Substitutions in a nanobody against a GIY-YIG domain protein

The target is a GIY-YIG domain-containing protein from unclassified Candidatus Aminicenantes, possibly just one domain of it.

Target sequence: MMGFTRWGYYFYGPFSDLDELSDTPGVYVLLCEIGKNILDVGESENVRARVKNHERSDCWRENCFGAIIYSVTYILDEEERRELEKRIRESERVACGER

Starting nanobody: EVQLLESGGGLVQAGDSLRLSCAASGRTISKLVVGWFRQAPGKEREFVAAIIWSDGTTYYADSVKGRFTISRDNAKNTVYLQMNSLKPEDTAIYYCAAGPIINPYGSTPPEAMRYWGQGTQVTVSS

Folding the sequences together gives this model.
């Protein structure tokens, strides 16, 4: 299982297939494969379900030429997930969602 | 901050059982995954077993499944590793570790753990 450490957490991926994500609490980071720009970041009690049914998917397509790839860290604690999401949005250029 | 202290290691013969303990102190561990890793000489530190403290969900490496059991005691803030049917291949320093990350893919990389104990030696002679 491939992964990387960033923002103080170990992340799985990036995956090219949405079905490689798990129905598990975590923080997801979506990137465009071309250019590696960050499209979105969020936290959920169920990452796979959240990403699969996400309301911002049109924004992702508008900001990515090519395939979307998925990175995820699975974190048990909701407060820790929210803090990580905030840290990423504050420290990175994120194309979609609120600043 | 969490401090982890392992105990229960020793020298045993193949086929024997041994129980390791990991006492946690400092901050509450109720929001953490706690587990065991081991490192044999010349080898990388590898995942053995883990438990989600809050709900008791357990995970095991394939190499120990059916022989090792991880458990917890809420009152003592302690995690146990019951090791049965020990083999010489189980010889290693065993480390207790804790961190916030769940690994639904079947094993936990050491990089996912935040806190580490000092380790306890288990030696299994043939």
């Amino acid at each position: 299982m491939m992964g990387f450490t960033r923002w103080g957490y170990y992340f799985y991926g990036p995956f090219s297939d949405l079905d490689e994500l798990s129905d598990t609490p975590g923080v997801y980071v979506l990137l465009c494969e071309i250019g590696k720009n960050i499209l979105d970041v969020g936290e959920s009690e169920n990452v796979r379900a959240r990403v699969k049914n996400h309301e911002r998917s049109d924004c992702w397509r508008e900001n990515c030429f090519g395939a979307i790839i998925y990175s995820v860290t699975y974190i048990l604690d909701e407060e820790e997930r929210r803090e990580l999401e905030k840290r990423i949005r504050e420290s990175e250029r994120v194309a979609c969602g609120e600043r | 901050e969490v401090q982890l202290l392992e105990s229960g290691g020793g020298l045993v013969q193949a086929g024997d059982s041994l129980r390791l303990s990991c006492a946690a102190s400092g901050r509450t561990i109720s929001k953490l995954v706690v587990g065991w890793f081991r490192q044999a000489p010349g080898k990388e530190r590898e995942f053995v077993a883990a438990i989600i403290w809050s709900d008791g969900t357990t995970y095991y490496a394939d190499s120990v499944k059916g022989r090792f059991t991880i458990s917890r005691d809420n009152a003592k803030n302690t995690v146990y590793l019951q090791m049965n049917s020990l083999k010489p291949e189980d010889t290693a320093i065993y480390y207790c570790a804790a961190g916030p990350i769940i690994n639904p893919y079947g094993s936990t990389p050491p990089e996912a753990m935040r806190y580490w104990g000092q380790g306890t030696q288990v030696t299994v002679s043939s």

The site spans target strands carrying Tyr9, Tyr10, Tyr12, Thr73 and Tyr74, neighboring loops, and helical Glu20 and Glu80. Numbering is sequential along each chain, without an antibody scheme. Substitutions are always in the binder, in CDR3 unless noted, and each step modifies the working design, the best so far. All structures are modeled, and every verdict on binding is a prediction from them, not a measurement.

1. Problem: Ile102 lies against target Thr24 and Leu76, with a backbone hydrogen bond to Tyr74. What does Ile102→Glu do? Solution: Predicted binding is far weaker, with no reliable pose. Placing a charge against these largely nonpolar surfaces is probably costly.

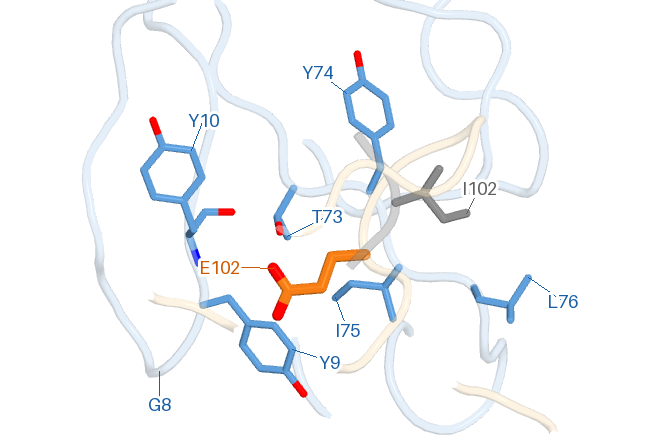
Ile102→Glu overlaid on the earlier pose near target Tyr74 and Leu76, with the old side chain gray, the new orange and the target blue. Throughout, dashed lines are the polar contacts of just the one model drawn; only those that persist from model to model count as bonds in the text.

2. Problem: Arg114 hydrogen-bonds to target Tyr9 and forms a salt bridge with Glu80. How does Arg114→Leu fare? Solution: It ranks far worse, and the model cannot place it confidently. Leucine presumably lacks the reach and polarity this spot favors.

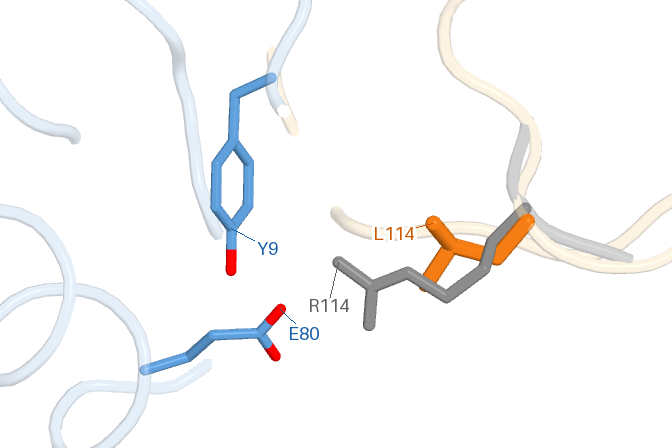
Arg114→Leu overlaid on the earlier pose near target Tyr9 and Glu80.

3. Problem: Pro104 rests on target Ser22 and Tyr74. What follows from Pro104→Thr? Solution: Predicted binding is much weaker, and the pose is uncertain. Proline's ring may hold the loop in a shape that fits.

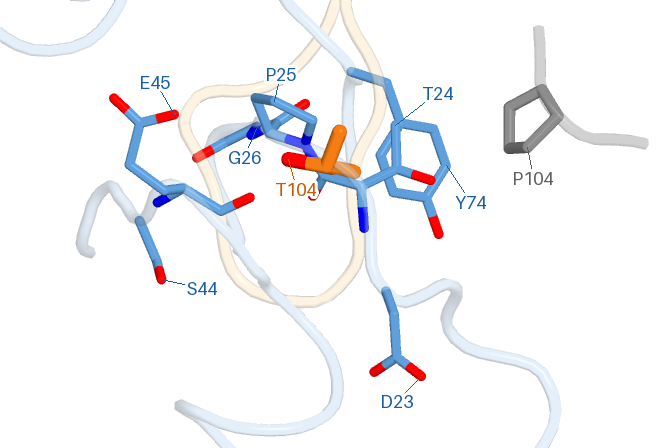
Pro104→Thr overlaid on the earlier pose near target Thr24 and Tyr74.

4. Problem: Tyr105 contacts target Met1, Tyr12 and Phe15 and hydrogen-bonds to Tyr74 and the Glu20 backbone; Ala112 touches Tyr10. What about Tyr105→Pro/Ala112→Pro? Solution: The pair ranks far worse, without a dependable pose. Either proline could distort the loop.

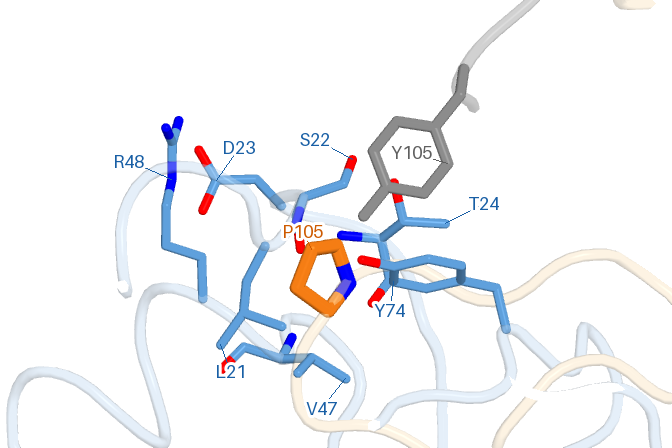
Tyr105→Pro overlaid on the earlier pose near target Ser22 and Tyr74.

5. Problem: Pro100 touches target Glu80 and bonds backbone to backbone with Leu76, while Ile101 lies on Tyr9 and Tyr10. How does Pro100→Ile/Ile101→Gln compare? Solution: Predicted binding is stronger, and this becomes the working design. Ile100 meets Tyr9 and Glu80. Gln101 keeps the tyrosine packing and adds hydrogen bonds to Thr73 and the Tyr10 backbone. These gains plausibly outweigh losing the Leu76 bond and binder Arg114's salt bridge, though neither substitution is isolated.

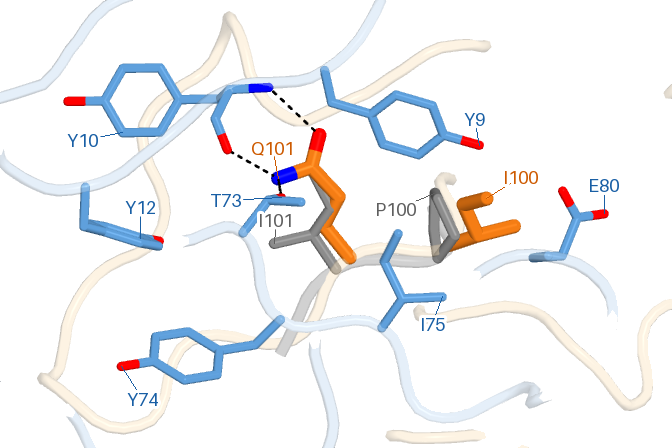
Pro100→Ile/Ile101→Gln with target Tyr9, Tyr10, Thr73 and Glu80.

6. Problem: Tyr105 sits among target Tyr12, Phe15 and Tyr74, and Arg114 touches and hydrogen-bonds to Tyr9. What does Tyr105→Val/Arg114→Tyr do? Solution: It ranks much worse. Val105 only grazes Met1 and Ser22, and Tyr114 bonds to the Gly8 backbone instead. Either substitution could be responsible.

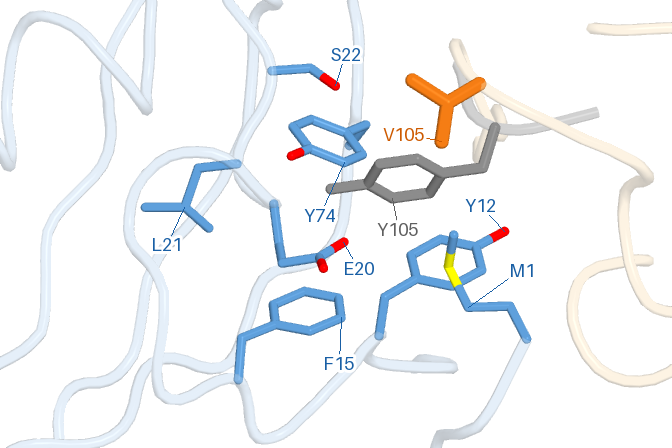
Tyr105→Val with target Met1, Tyr12, Phe15, Ser22 and Tyr74.

7. Problem: With Tyr105 in that same aromatic cluster, what happens with Tyr105→Glu? Solution: Predicted binding is about the same, so tyrosine stays. Glu105 contacts only target Met1, while binder Ile52 regains a contact with Leu76. The tyrosine's many interactions apparently matter less than they suggest.

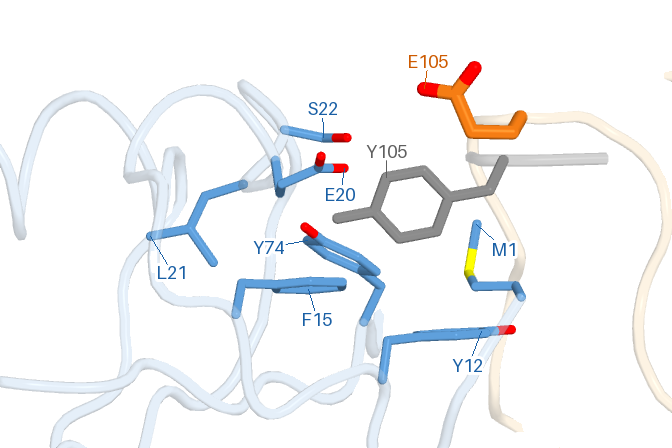
Tyr105→Glu with target Met1, Tyr12, Phe15 and Tyr74.

8. Problem: Ile52, in CDR2, brushes target Leu76; Gln101 hydrogen-bonds to Tyr10 and Thr73. How does Ile52→Met/Gln101→Val fare? Solution: Predicted binding is far weaker. Met52 finds no lasting partner, Val101 merely skims the strands, and binder Arg114 leaves Tyr9. Losing glutamine's bonds is a likely contributor, though this pair cannot prove it.

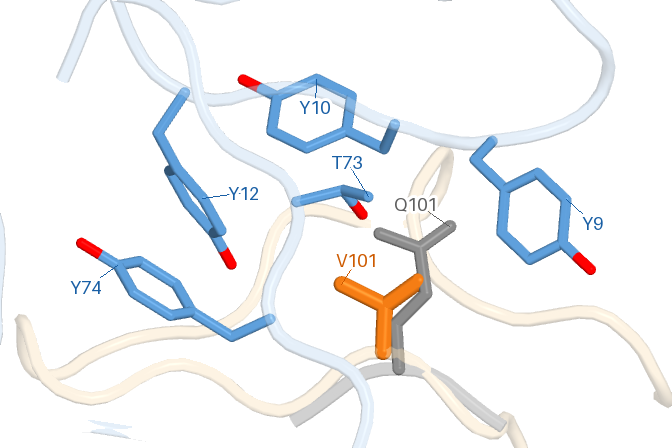
Gln101→Val with target Tyr9, Tyr10 and Thr73.

9. Problem: Asp55, in CDR2, has no regular partner; Asn103 touches and hydrogen-bonds to target Tyr12. What about Asp55→Ser/Asn103→Leu? Solution: The ranking holds level, and neither is kept. Ser55 stays unengaged and Leu103 hardly reaches Tyr12, but binder Pro104 and Thr108 take up that ring, perhaps compensating.

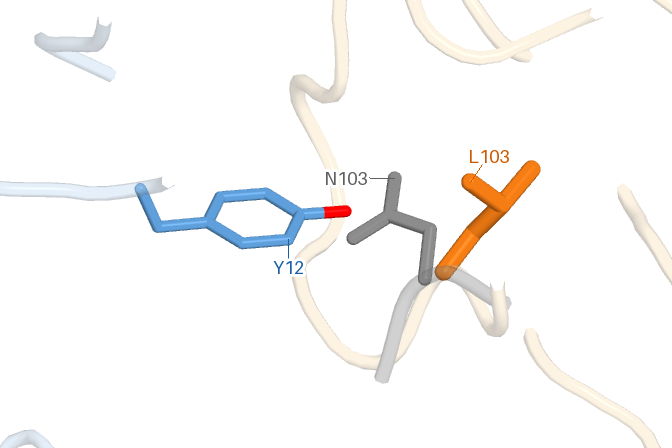
Asn103→Leu with target Tyr12.

10. Problem: Gln101 combines packing on target Tyr9 and Tyr10 with hydrogen bonds to the strands. What does Gln101→Phe do? Solution: It ranks far worse. Phe101 lies against Tyr10 and Tyr12, but aromatic contact apparently cannot replace the amide's bonds.

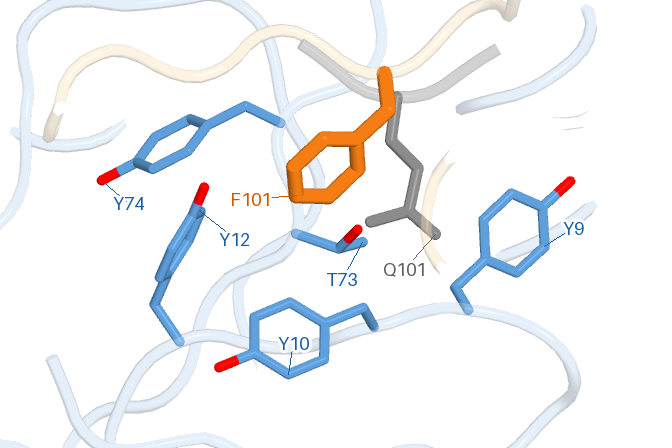
Gln101→Phe with target Tyr10, Tyr12 and Thr73.

11. Problem: Ile102 now touches target Thr24 and Tyr74, keeping its backbone bond to the latter. How does Ile102→Val compare? Solution: Predicted binding is essentially unchanged, and isoleucine remains. Val102 preserves the bond and contacts Tyr74 and Leu76, so a smaller branched hydrophobe seems adequate.

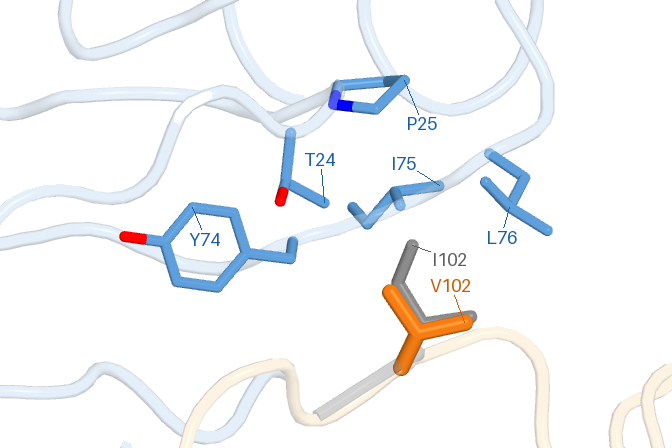
Ile102→Val with target Thr24, Tyr74 and Leu76.

12. Problem: Arg27, in CDR1, makes no persistent contact; Ile100 meets target Tyr9 and Glu80. What follows from Arg27→Pro/Ile100→Thr? Solution: The pair ranks about the same and is set aside. Pro27 is equally unengaged. Thr100 gives up Tyr9 but hydrogen-bonds to Glu80, possibly an even trade.

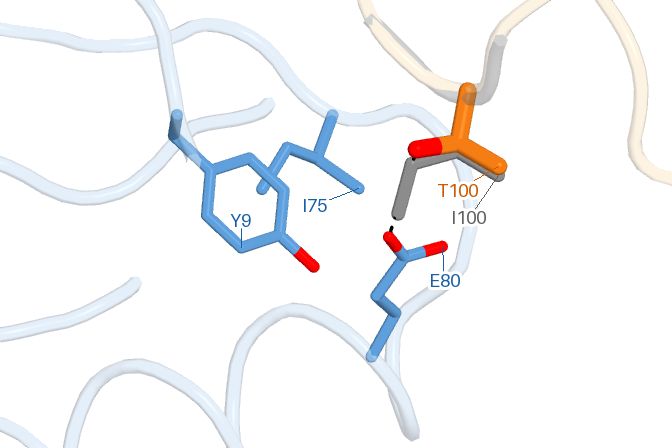
Ile100→Thr with target Tyr9 and Glu80.

13. Problem: Tyr105 offers its ring to the target's aromatic cluster and hydrogen-bonds to Glu20 and Tyr74. What about Tyr105→Trp? Solution: Predicted binding hardly moves, so tyrosine stays. Trp105 rests only on Ser22, again suggesting that the cluster contacts are dispensable.

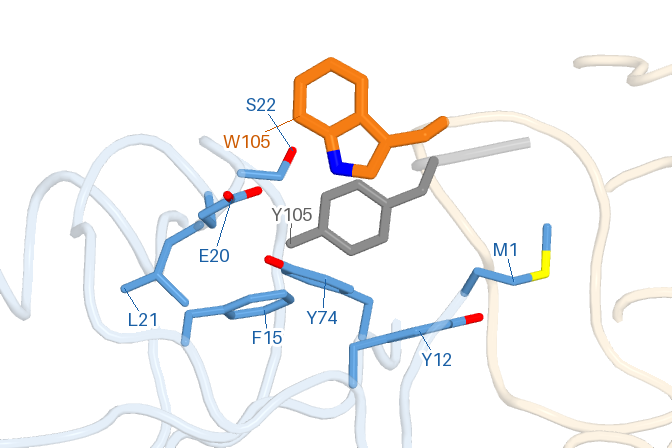
Tyr105→Trp with target Tyr12, Glu20, Ser22 and Tyr74.

14. Problem: Pro104 now contacts target Ser22, Thr24 and Tyr74. How does Pro104→Gln fare? Solution: It ranks worse. Gln104 hydrogen-bonds to Ser22, Thr24 and, through its backbone, Tyr12, but binder Asn103 loses Tyr12. The new bonds probably fail to repay the lost rigidity.

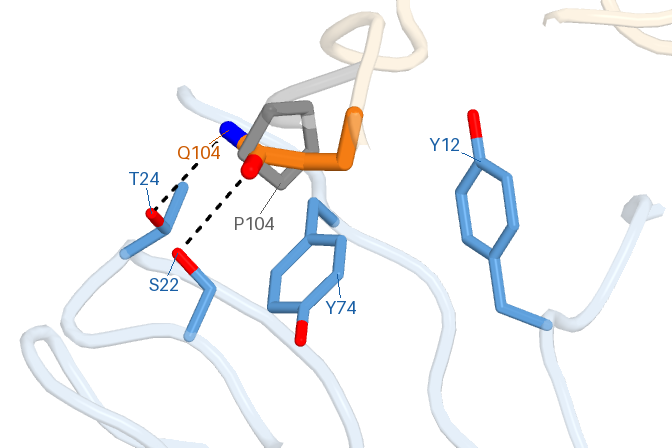
Pro104→Gln with target Tyr12, Ser22, Thr24 and Tyr74.

15. Problem: Pro104 sits by target Ser22, Thr24 and Tyr74, and Pro109 rests on Tyr10. What does Pro104→Leu/Pro109→Phe do? Solution: Predicted binding is far weaker, and no trustworthy pose emerges. Removing both prolines may loosen the loop, though their shares cannot be separated.

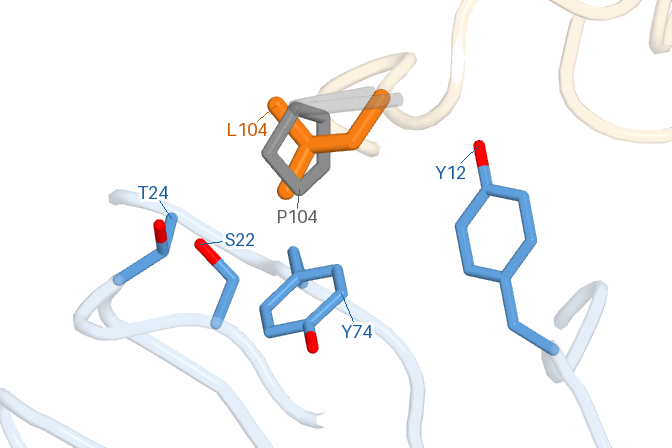
Pro104→Leu with target Ser22, Thr24 and Tyr74.

16. Problem: Gln101 reaches past target Tyr9 and Tyr10 to bond with Thr73 and the Tyr10 backbone. What about Gln101→Leu? Solution: The variant ranks worse. Leu101 touches Tyr9 and Ile75 without hydrogen bonding, and binder Arg114 loses Tyr9. Since leucine is similar in size, the amide is probably what counts.

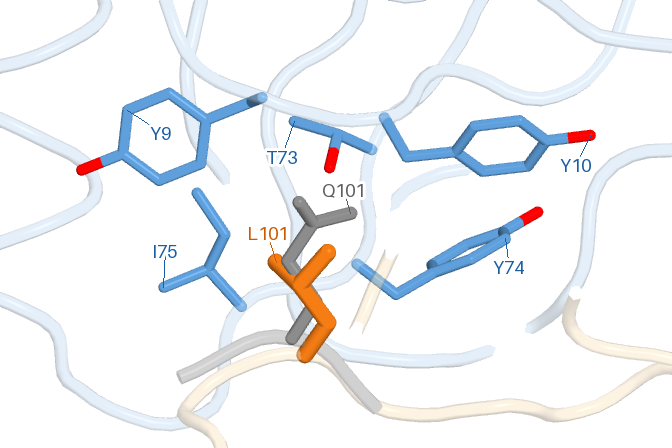
Gln101→Leu with target Tyr9, Tyr10, Thr73 and Ile75.

17. Problem: Ile100 contacts target Tyr9 and Glu80, while Thr108 has no steady partner. How does Ile100→Leu/Thr108→Ser compare? Solution: Predicted binding is stronger, and both enter the working design. Leu100 touches only Glu80, Ser108 remains free, and binder Arg114 gains a hydrogen bond to the Gly8 backbone. That bond may help, but neither substitution can be credited alone.

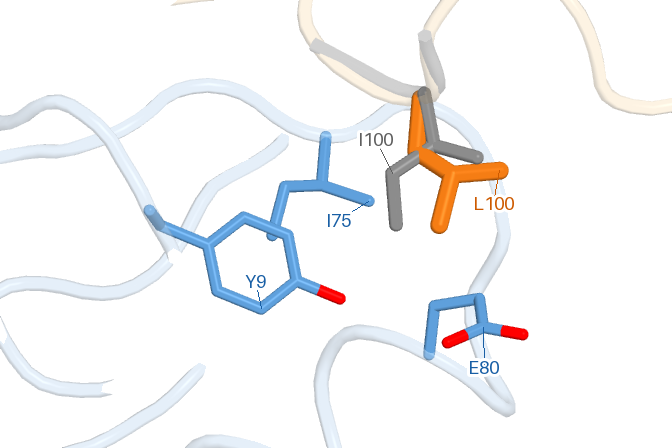
Ile100→Leu with target Tyr9, Ile75 and Glu80.

18. Problem: Asn103 leans on and hydrogen-bonds to target Tyr12. What follows from Asn103→Pro? Solution: It ranks better and joins the working design. Pro103 scarcely touches Tyr12, but binder Pro104 now packs there and Ser107's backbone bonds to it. Adjacent prolines may preshape the loop, letting neighbors engage the ring.

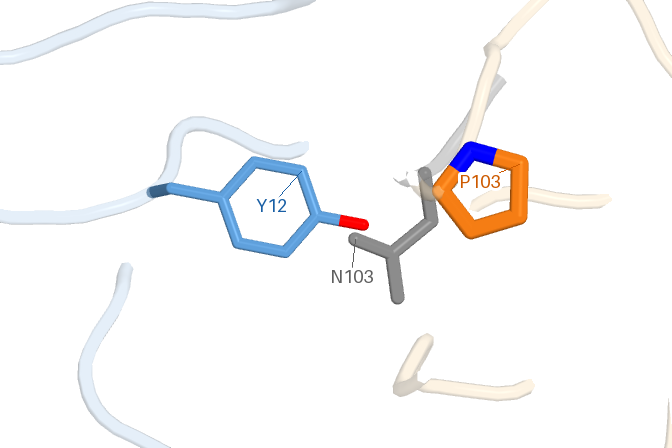
Asn103→Pro with target Tyr12.

19. Problem: Ile102 contacts target Thr24, Tyr74 and Leu76; Ser107 touches Met1 and bonds to Tyr12 through its backbone. What does Ile102→Val/Ser107→Trp do? Solution: Predicted binding is much weaker, with no convincing pose. Valine was tolerated in step 11, so tryptophan's bulk is the likelier cause, although the surrounding loop has since changed.

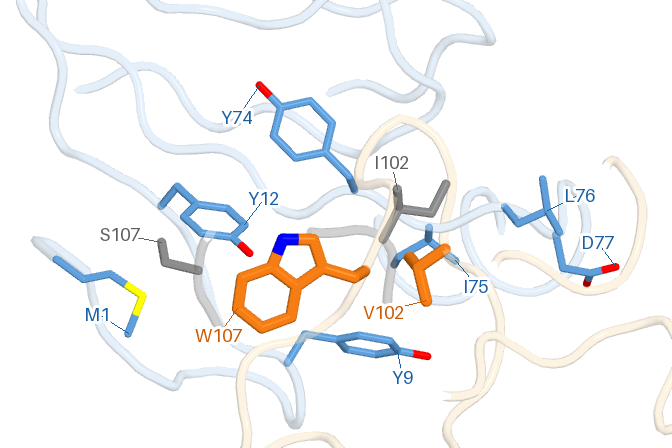
Ile102→Val/Ser107→Trp overlaid on the earlier pose near target Met1, Tyr12, Tyr74 and Leu76.

The best design comes from step 18 and carries Pro100→Leu/Ile101→Gln/Asn103→Pro/Thr108→Ser. It ranks far better than the start, with a confidently predicted interface.

Final sequence: EVQLLESGGGLVQAGDSLRLSCAASGRTISKLVVGWFRQAPGKEREFVAAIIWSDGTTYYADSVKGRFTISRDNAKNTVYLQMNSLKPEDTAIYYCAAGLQIPPYGSSPPEAMRYWGQGTQVTVSS

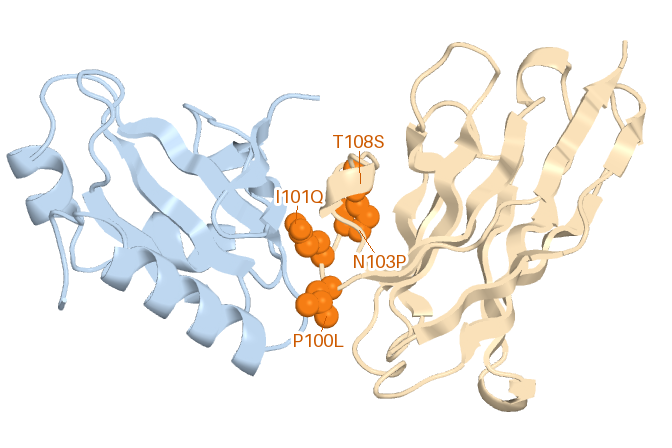
The final complex, with the target pale blue, the binder pale orange and side chains that differ from the start as orange spheres.

Against this target, the predictions favor a firmly shaped CDR3 laid along the tyrosine-rich strands. Binder position 101 does best with glutamine, bonding to target Thr73 and the Tyr10 backbone. Position 102 suits a branched hydrophobe, with its backbone bonded to Tyr74. Prolines are favored at 103 and 104, and a long, polar arginine at 114, near target Gly8 and Tyr9. Leu100 against Glu80, Ser107 beside Tyr12, Pro109 on Tyr10 and CDR1's Lys31 paired with Asp77 complete the main contacts. Position 105 looks central but tolerates glutamate or tryptophan.

The predictions argue against hydrophobic replacements at 101, negative charge at 102, replacing Pro104, leucine at 114 and, less certainly, bulk at 107.